# A nanobody against a Roseobacter truncated hemoglobin

The target is a group I truncated hemoglobin from an uncultured Roseobacter species.

Target sequence: MSSTFQKYGGFGAVSRVVLSFYEKVLDSDIVGHHFDGVDMPPLMDHQTKFVSALMGGPHAMTDDRLAHVHHALEITVAEFEEIVGLLSEAMREHGMAEADIRQVARDFEARRGFILRPGVQ

Starting nanobody, numbered sequentially along the chain: QVQLQESGGGVVGPGGSLRLACAFSGRISSRFVFAWFRQTPGEERDFVAAIAGSSGSTSYGDFVEGRFTITRDNAKNTVNLQMNFLKPEDTADYYCAAFEAYPWLVLYEYWGQGTQVTVSS

The two are predicted to dock like this:
Amino acid sequence: MSSTFQKYGGFGAVSRVVLSFYEKVLDSDIVGHHFDGVDMPPLMDHQTKFVSALMGGPHAMTDDRLAHVHHALEITVAEFEEIVGLLSEAMREHGMAEADIRQVARDFEARRGFILRPGVQ
Amino acid sequence: QVQLQESGGGVVGPGGSLRLACAFSGRISSRFVFAWFRQTPGEERDFVAAIAGSSGSTSYGDFVEGRFTITRDNAKNTVNLQMNFLKPEDTADYYCAAFEAYPWLVLYEYWGQGTQVTVSS
């Protein structure tokens, strides 16, 4: 059985999902401010690899030692949930089946402790 | 490209204080999280402290126990680590790092060469 990554067309398809995702992120009143002034081409390259890995593609996830770096950003539960929702919307708009969207969202959700400071509500 | 240079390491008695400095040069943005890590021979680098460039929010490793303070001096392009009440177990190479960090990703990371802190028994 092929991975979700292969099923939907590999890096090319993932990059289109990621572009749609970041259009939503940058427009979000909840999370958009975190990305003010970002250099989009390197971000798109990085995030295509990240989302590809969530879909069973070839790239490894980031190092857990960097959790403390993310915790210094003081990301809220509301911000984290907004991000998961926007990624799910982007995947849906690009024709992914709901079961596959839920699996990718679960894999992203598993990173909650890496992103959110312990005990944050 | 960001370049990092640590200074201020040395030998101190138990209960003593040291102030480490990290000078940054090159492309610096408000997205950077600056951090100190430490390493003893044969072990992985341990997180010591971080400060977010945009908000000034800080995070500390559990072993710090209120003894260290990370601060940033934007005018001097430095990040400092004030270390008080030093213990022999604080003996390590201390590394300065800079991370271009976003809520769920680190786009770039840069490391200094390290400075030795020795707390003599």
């Amino acid at each position: 059985m092929s991975s979700t990554f292969q099923k939907y067309g590999g890096f090319g398809a993932v990059s289109r999902v990621v572009l749609s995702f970041y259009e939503k992120v940058l427009d979000s009143d909840i999370v958009g401010h975190h990305f003010d002034g970002v250099d989009m081409p390197p971000l798109m390259d990085h995030q295509t690899k990240f989302v590809s890995a969530l879909m069973g593609g070839p790239h490894a996830m980031t190092d857990d030692r960097l959790a403390h770096v993310h915790h210094a950003l003081e990301i809220t539960v509301a911000e984290f949930e907004e991000i998961v929702g926007l990624l799910s919307e982007a995947m849906r708009e690009h024709g992914m089946a709901e079961a596959d969207i839920r699996q990718v969202a679960r894999d992203f959700e598993a990173r909650r402790g890496f992103i959110l400071r312990p005990g944050v509500q | 490209q960001v370049q990092l240079q640590e200074s201020g390491g040395g030998v101190v008695g138990p209960g003593g204080s040291l102030r480490l400095a990290c000078a940054f040069s090159g492309r610096i943005s408000s997205r950077f999280v600056f951090a100190w890590f430490r390493q003893t021979p044969g072990e992985e680098r341990d997180f010591v402290a971080a400060i977010a460039g945009s908000s000034g929010s800080t995070s500390y490793g559990d072993f710090v126990e209120g003894r260290f303070t990370i601060t940033r001096d934007n005018a001097k392009n430095t990040v400092n680590l004030q270390m008080n009440f030093l213990k022999p177990e604080d003996t390590a190479d201390y590394y300065c790092a800079a991370f271009e960090a976003y809520p769920w990703l680190v786009l770039y990371e840069y490391w200094g060469q390290g400075t030795q802190v020795t707390v003599s028994s």

All structures and changes in binding here are computed, not measured.

## Along CDR3

Round 1 tries Y108L in the binder's CDR3, where Tyr108 only grazes the target's Pro42. The variant's predicted affinity is lower than that of the starting design, our first baseline. Leucine reaches the target's His46, but binder Pro103 loses its contact with target Phe35 and its backbone hydrogen bond to His70. The tyrosine may help hold the loop in shape.

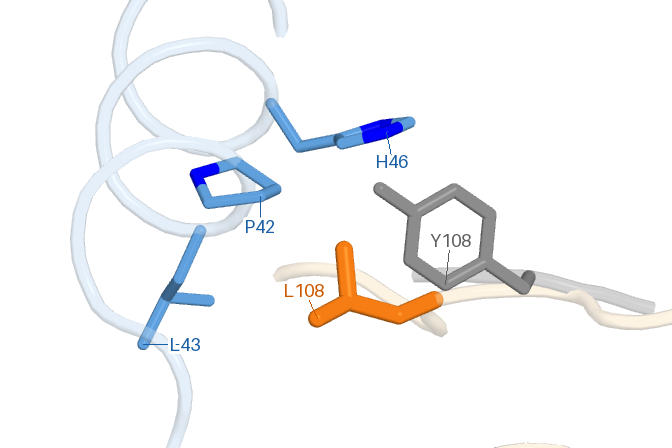
Y108L, with the old side chain in gray, the new one in orange, and target Pro42, Leu43 and His46 in blue. Here and below, any dashes link polar atoms that lie close in one sampled model; a bond that most other predictions lack is treated as absent in the text.

Round 2 makes the swap L105V, shortening a leucine that rests against the target's Leu43, His46 and Gln47. Applied to the baseline, it is predicted to be binding-neutral. Valine reaches the same residues, so leucine's extra length seems dispensable.

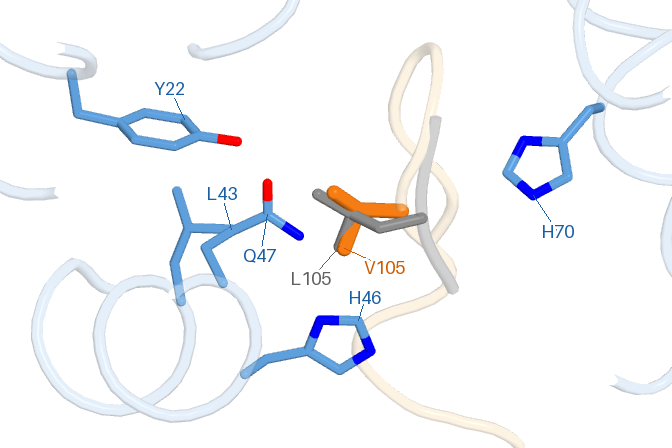
L105V beside target Leu43, His46 and Gln47.

Round 3 replaces that same leucine with a polar residue, L105T. Modelled binding holds steady. Threonine hydrogen-bonds to the target's His46 and Gln47, and its backbone bonds to His70, while binder residues 102 and 103 lose their own bonds to His70. Gains and losses may simply cancel.

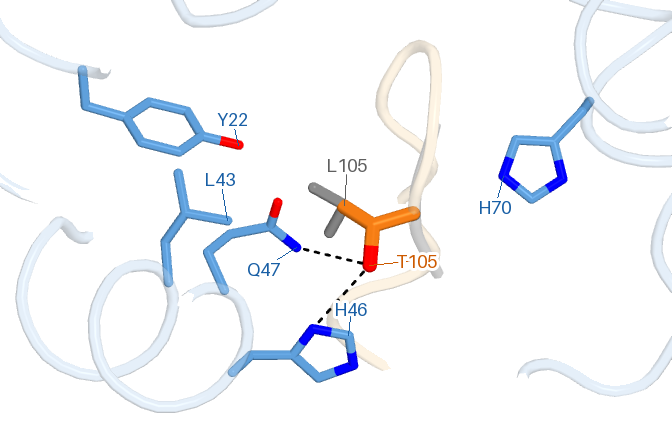
L105T with target His46, Gln47 and His70.

Round 4 tests P103Y. The binder's Pro103 nestles against target His34, Phe35 and Ile75, with a backbone bond to His70. Once tyrosine is introduced, the predicted interaction weakens. The ring reaches further, to target Val31, Glu79 and Ile83, but the binder's Tyr102 loses its bond to His70 and its Trp104 loses one to target Tyr22. The added bulk probably shifts the loop.

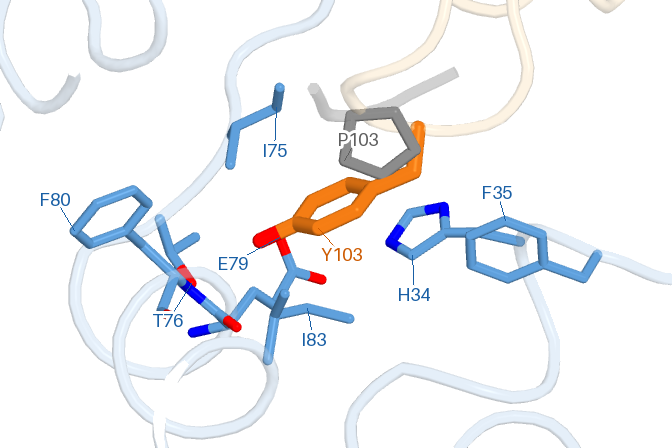
P103Y among target His34, Phe35, Ile75, Glu79 and Ile83.

Round 5 is E109W, at a CDR3 glutamate that just brushes the target's Leu66. Computed engagement is reduced relative to the baseline. The new tryptophan finds no lasting partner, and the binder's Trp104 loses touch with target Tyr22 and Val25, suggesting an indirect cost through the loop's position.

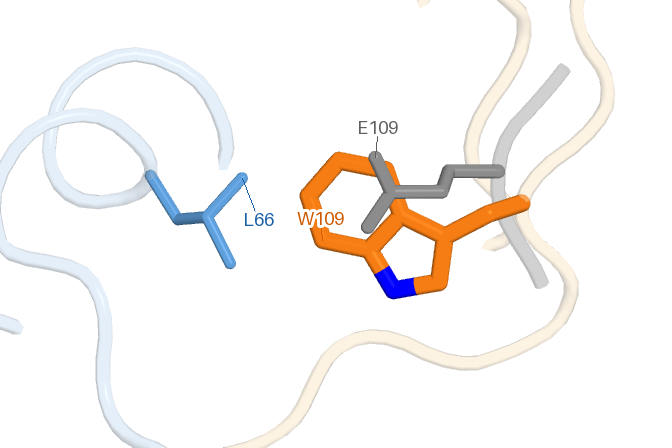
E109W near target Leu66.

## CDR2 and the middle of CDR3

Round 6 combines S57G+L105D. In the binder's CDR2, Ser57 hydrogen-bonds to target Glu74 and the backbone of Ala72, while Leu105 still lies against target Leu43, His46 and Gln47. Here the takeaway is that predicted binding improves, and the pair becomes the baseline.

Gly57 keeps only a faint contact. Asp105 sits against target His46 and Phe50 and hydrogen-bonds to Thr62, and the binder's framework residues Phe37 and Phe47 now meet target Val69. The nanobody may have settled into a better fit, though neither swap can be credited alone.

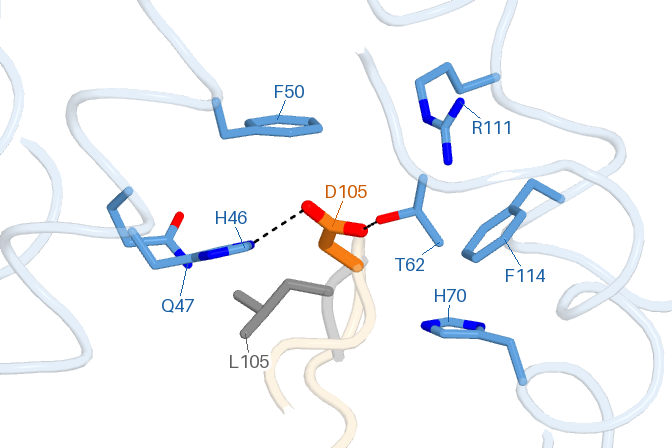
L105D with target His46, Phe50, Thr62 and Arg111.

Round 7 tries Y102T. In this baseline, the binder's Tyr102 touches target Phe35, Val38 and Leu43, and its backbone bonds to His70. The variant's predicted affinity is higher, so Thr102 is carried forward. It keeps only the Phe35 contact and the backbone bond. Lost contacts do not explain a gain, but perhaps the ring was crowding this spot.

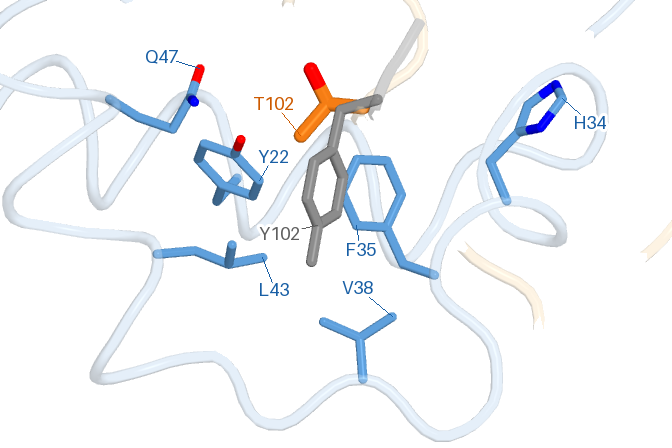
Y102T beside target Phe35, Val38 and Leu43.

Round 8 pairs T102I+L107I in CDR3. Thr102 leans on the target's Phe35, and Leu107 on its Leu43 and His46. Applied together, the swaps are neutral for modelled binding. Ile102 adds contacts with target Leu43 and Gln47, while Ile107 keeps leucine's partners. Extra hydrophobic surface at 102 appears to buy little.

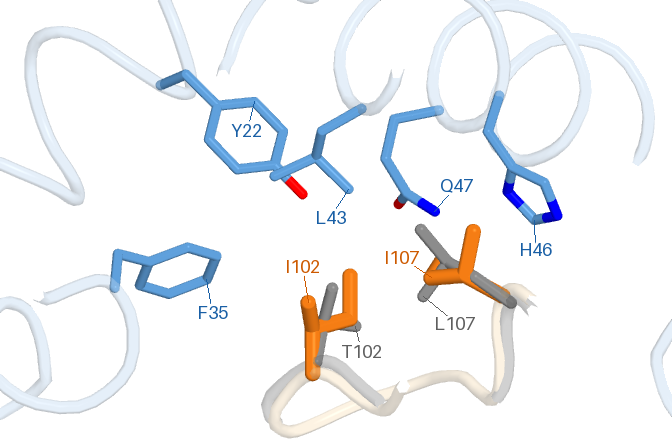
T102I+L107I with target Phe35, Leu43, His46 and Gln47.

Round 9 brings A50I+W104Y. Ala50, in CDR2, skims the target's Val69 and Ala72. The binder's Trp104 fills a pocket lined by target Phe21, Tyr22, Phe35, Phe50, Ile83, Phe108 and Ile115, and hydrogen-bonds to Gln47. Predicted binding deteriorates against the baseline.

Tyr104 keeps most of the pocket but misses Tyr22. Ile50 presses against target His68, Val69 and Ala72, while the binder's Phe37 and Phe47 lose Val69. An underfilled pocket, a wedging isoleucine or both could be responsible.

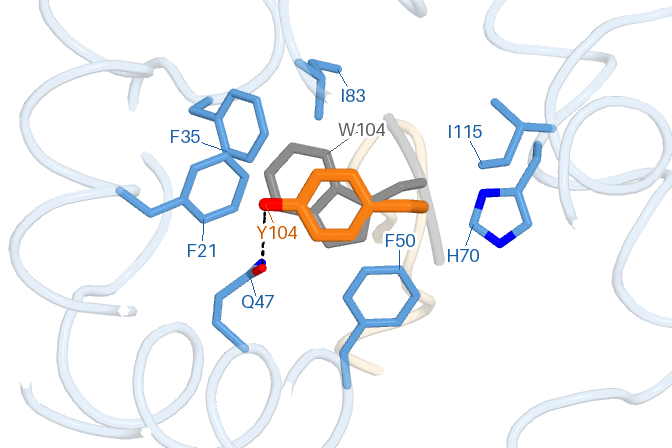
W104Y among target Phe21, Phe35, Gln47, Phe50, Ile83 and Ile115.

Round 10 tests G57S+T102F. The binder's Gly57 hardly reaches target Ala72 and Glu74, and its Thr102 rests on Phe35. With both swaps in, the computed interaction weakens. Ser57 regains its bond to Glu74 and Phe102 reaches target Val38 and Leu43 as tyrosine did, but binder Val106 loses its backbone bond to target Thr62. This fits the idea that a ring crowds position 102, although the serine may share the cost.

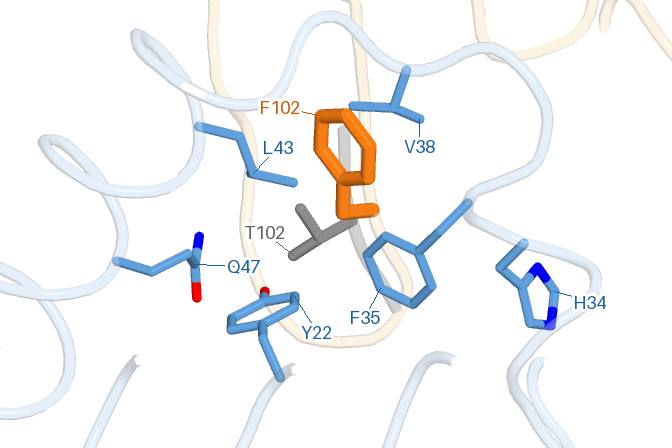
T102F beside target Phe35, Val38 and Leu43.

## CDR1 and the flanks of Trp104

Round 11 makes the swap S30N in CDR1, where serine has only a glancing contact with the target's Asp36. Predicted engagement is comparable to the baseline. Asparagine makes no stable contact, so this edge position probably contributes little.

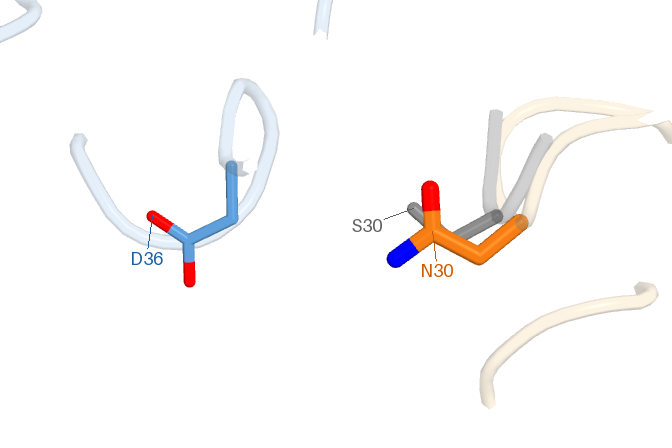
S30N near target Asp36.

Round 12 joins A35G+P103D. Ala35, in CDR1, grazes the target's Val69, and the binder's Pro103 now touches target His34, Phe35, Ile75 and Ile83. The prediction is that binding holds steady. Gly35 has no consistent partner. Asp103 gives up Ile83 but hydrogen-bonds to His34 and keeps the backbone bond to His70, so a compact polar residue seems to fit where tyrosine does not.

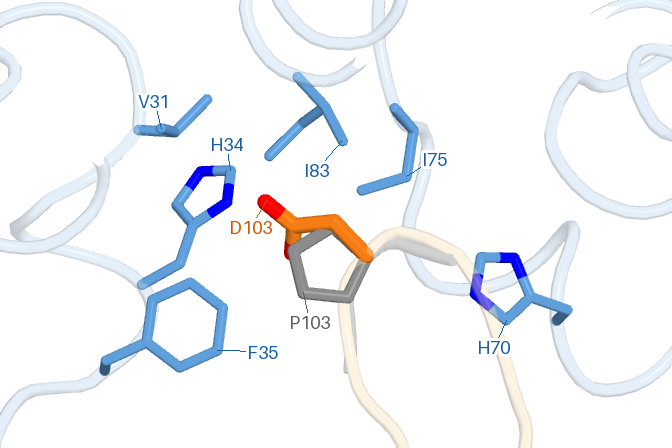
P103D with target His34, Phe35, His70 and Ile75.

Round 13 tries A101V, enlarging a CDR3 alanine that scarcely meets the target's His70 and Leu73. The variant's predicted affinity is similar to the baseline's. Valine does settle against Leu73, but that contact is apparently too little by itself.

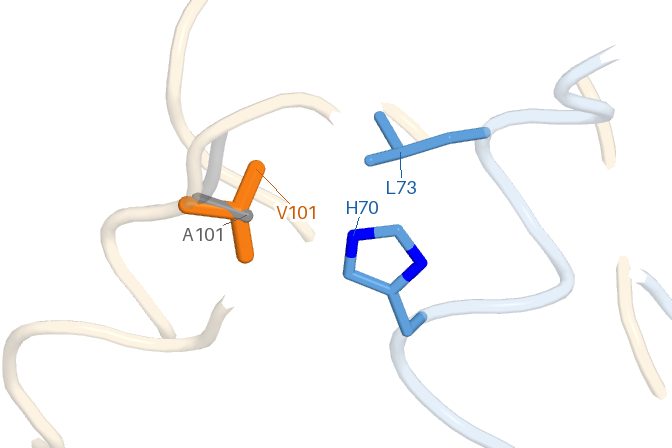
A101V beside target His70 and Leu73.

Round 14 takes L107I alone, at the leucine lying against target Leu43 and His46. Applied to the baseline, it is computed to be neutral. Isoleucine keeps both contacts, suggesting that this surface accepts either branching pattern.

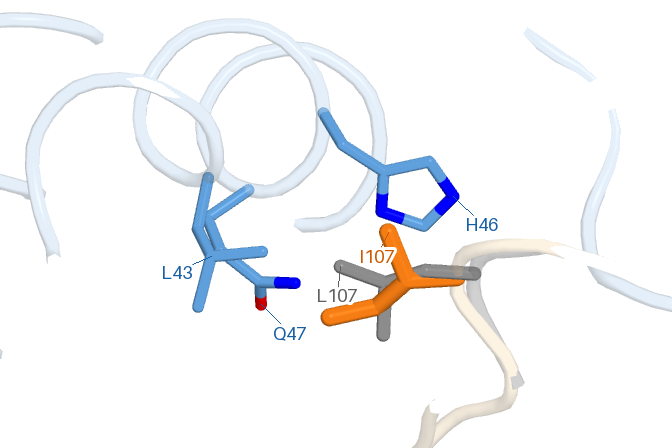
L107I with target Leu43 and His46.

Round 15 removes a charge with D105N. In the current baseline, the binder's Asp105 touches target Phe50, hydrogen-bonds to Thr62 and forms a salt bridge with Arg111. Predicted binding holds steady. Asparagine keeps only Phe50, and binder Val106 loses its bond to Thr62. That these losses cost so little suggests the charge is not essential.

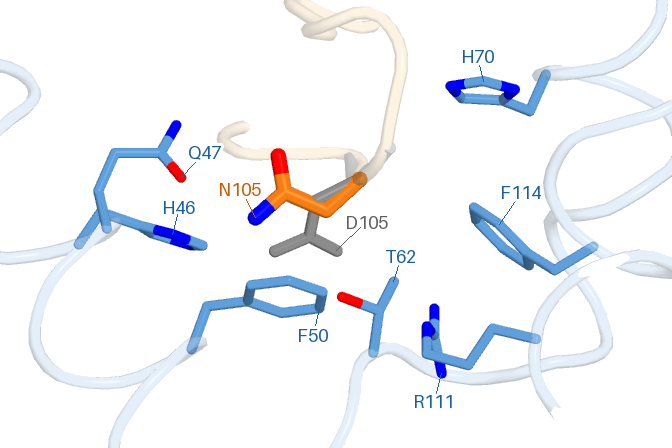
D105N with target Phe50, Thr62 and Arg111.

Round 16 combines R31N+A101V. Arg31, in CDR1, lies against the target's Val38, and the binder's Ala101 is again at the fringe of target His70 and Leu73. Once both are introduced, the predicted interaction strengthens, and the pair is kept.

Asn31 retains Val38 and Val101 meets Leu73. Elsewhere, binder Trp104 regains target Val25, and binder Leu107 adds a backbone bond to target His46. Since A101V alone was neutral, the gain likely needs R31N, either by itself or together with the valine.

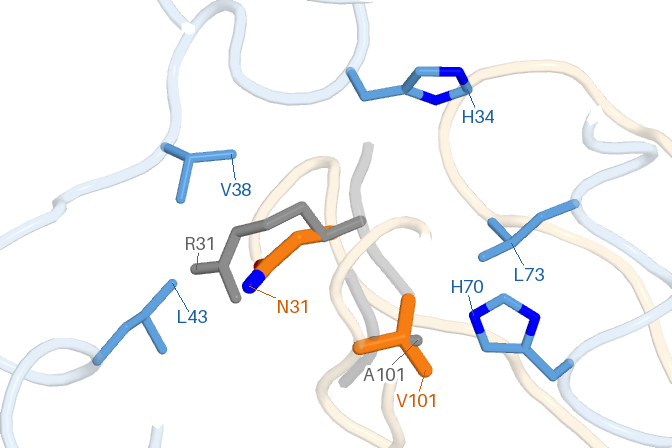
R31N+A101V with target His34, Val38, His70 and Leu73.

## The whole interface

The best design carries R31N+S57G+A101V+Y102T+L105D. It is predicted to bind far better than the starting nanobody, and its interface is modelled with confidence.

Final sequence: QVQLQESGGGVVGPGGSLRLACAFSGRISSNFVFAWFRQTPGEERDFVAAIAGSSGGTSYGDFVEGRFTITRDNAKNTVNLQMNFLKPEDTADYYCAAFEVTPWDVLYEYWGQGTQVTVSS

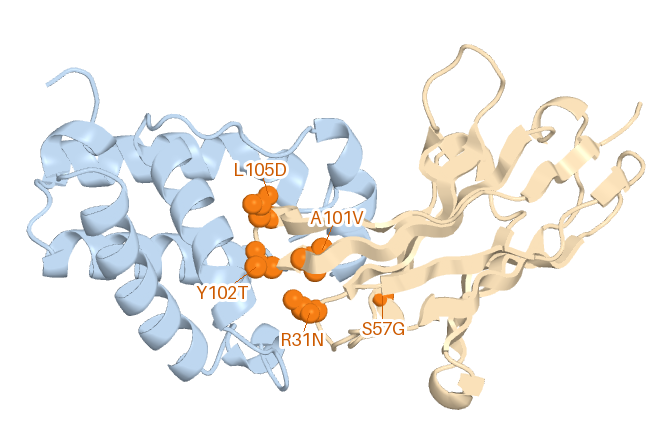
The final complex, with the target in pale blue, the binder in pale orange and the changed side chains as orange spheres.

The predictions favor a CDR3 that places Trp104 in the target's hydrophobic pocket, among Phe21, Tyr22, Val25, Phe35, Phe50, Ile83, Phe108 and Ile115, with a hydrogen bond to Gln47. The tryptophan looks worth keeping, though it was never changed alone. Just before it, binder positions 102 and 103 do best with compact side chains, such as threonine and proline, that touch target Phe35 while their backbones bond to His70.

Binder position 105 tolerates both aliphatic and polar side chains, and 107 takes leucine or isoleucine against target Leu43 and His46. A second hydrophobic patch, the target's Leu66, Val69 and Leu73, is covered by the binder's Val33, Phe37, Phe47, Ala52, Phe99, Val101 and Val106. At the rim, the favored design has asparagine at binder position 31 and glycine at 57, each gained as part of a pair.

On the binder, the predictions argue against aromatic rings at 102 or 103, tryptophan at 109, leucine in place of Tyr108, and the A50I+W104Y pair. Extra contacts alone are a poor guide here, since bulkier side chains often add some of their own while costing others nearby.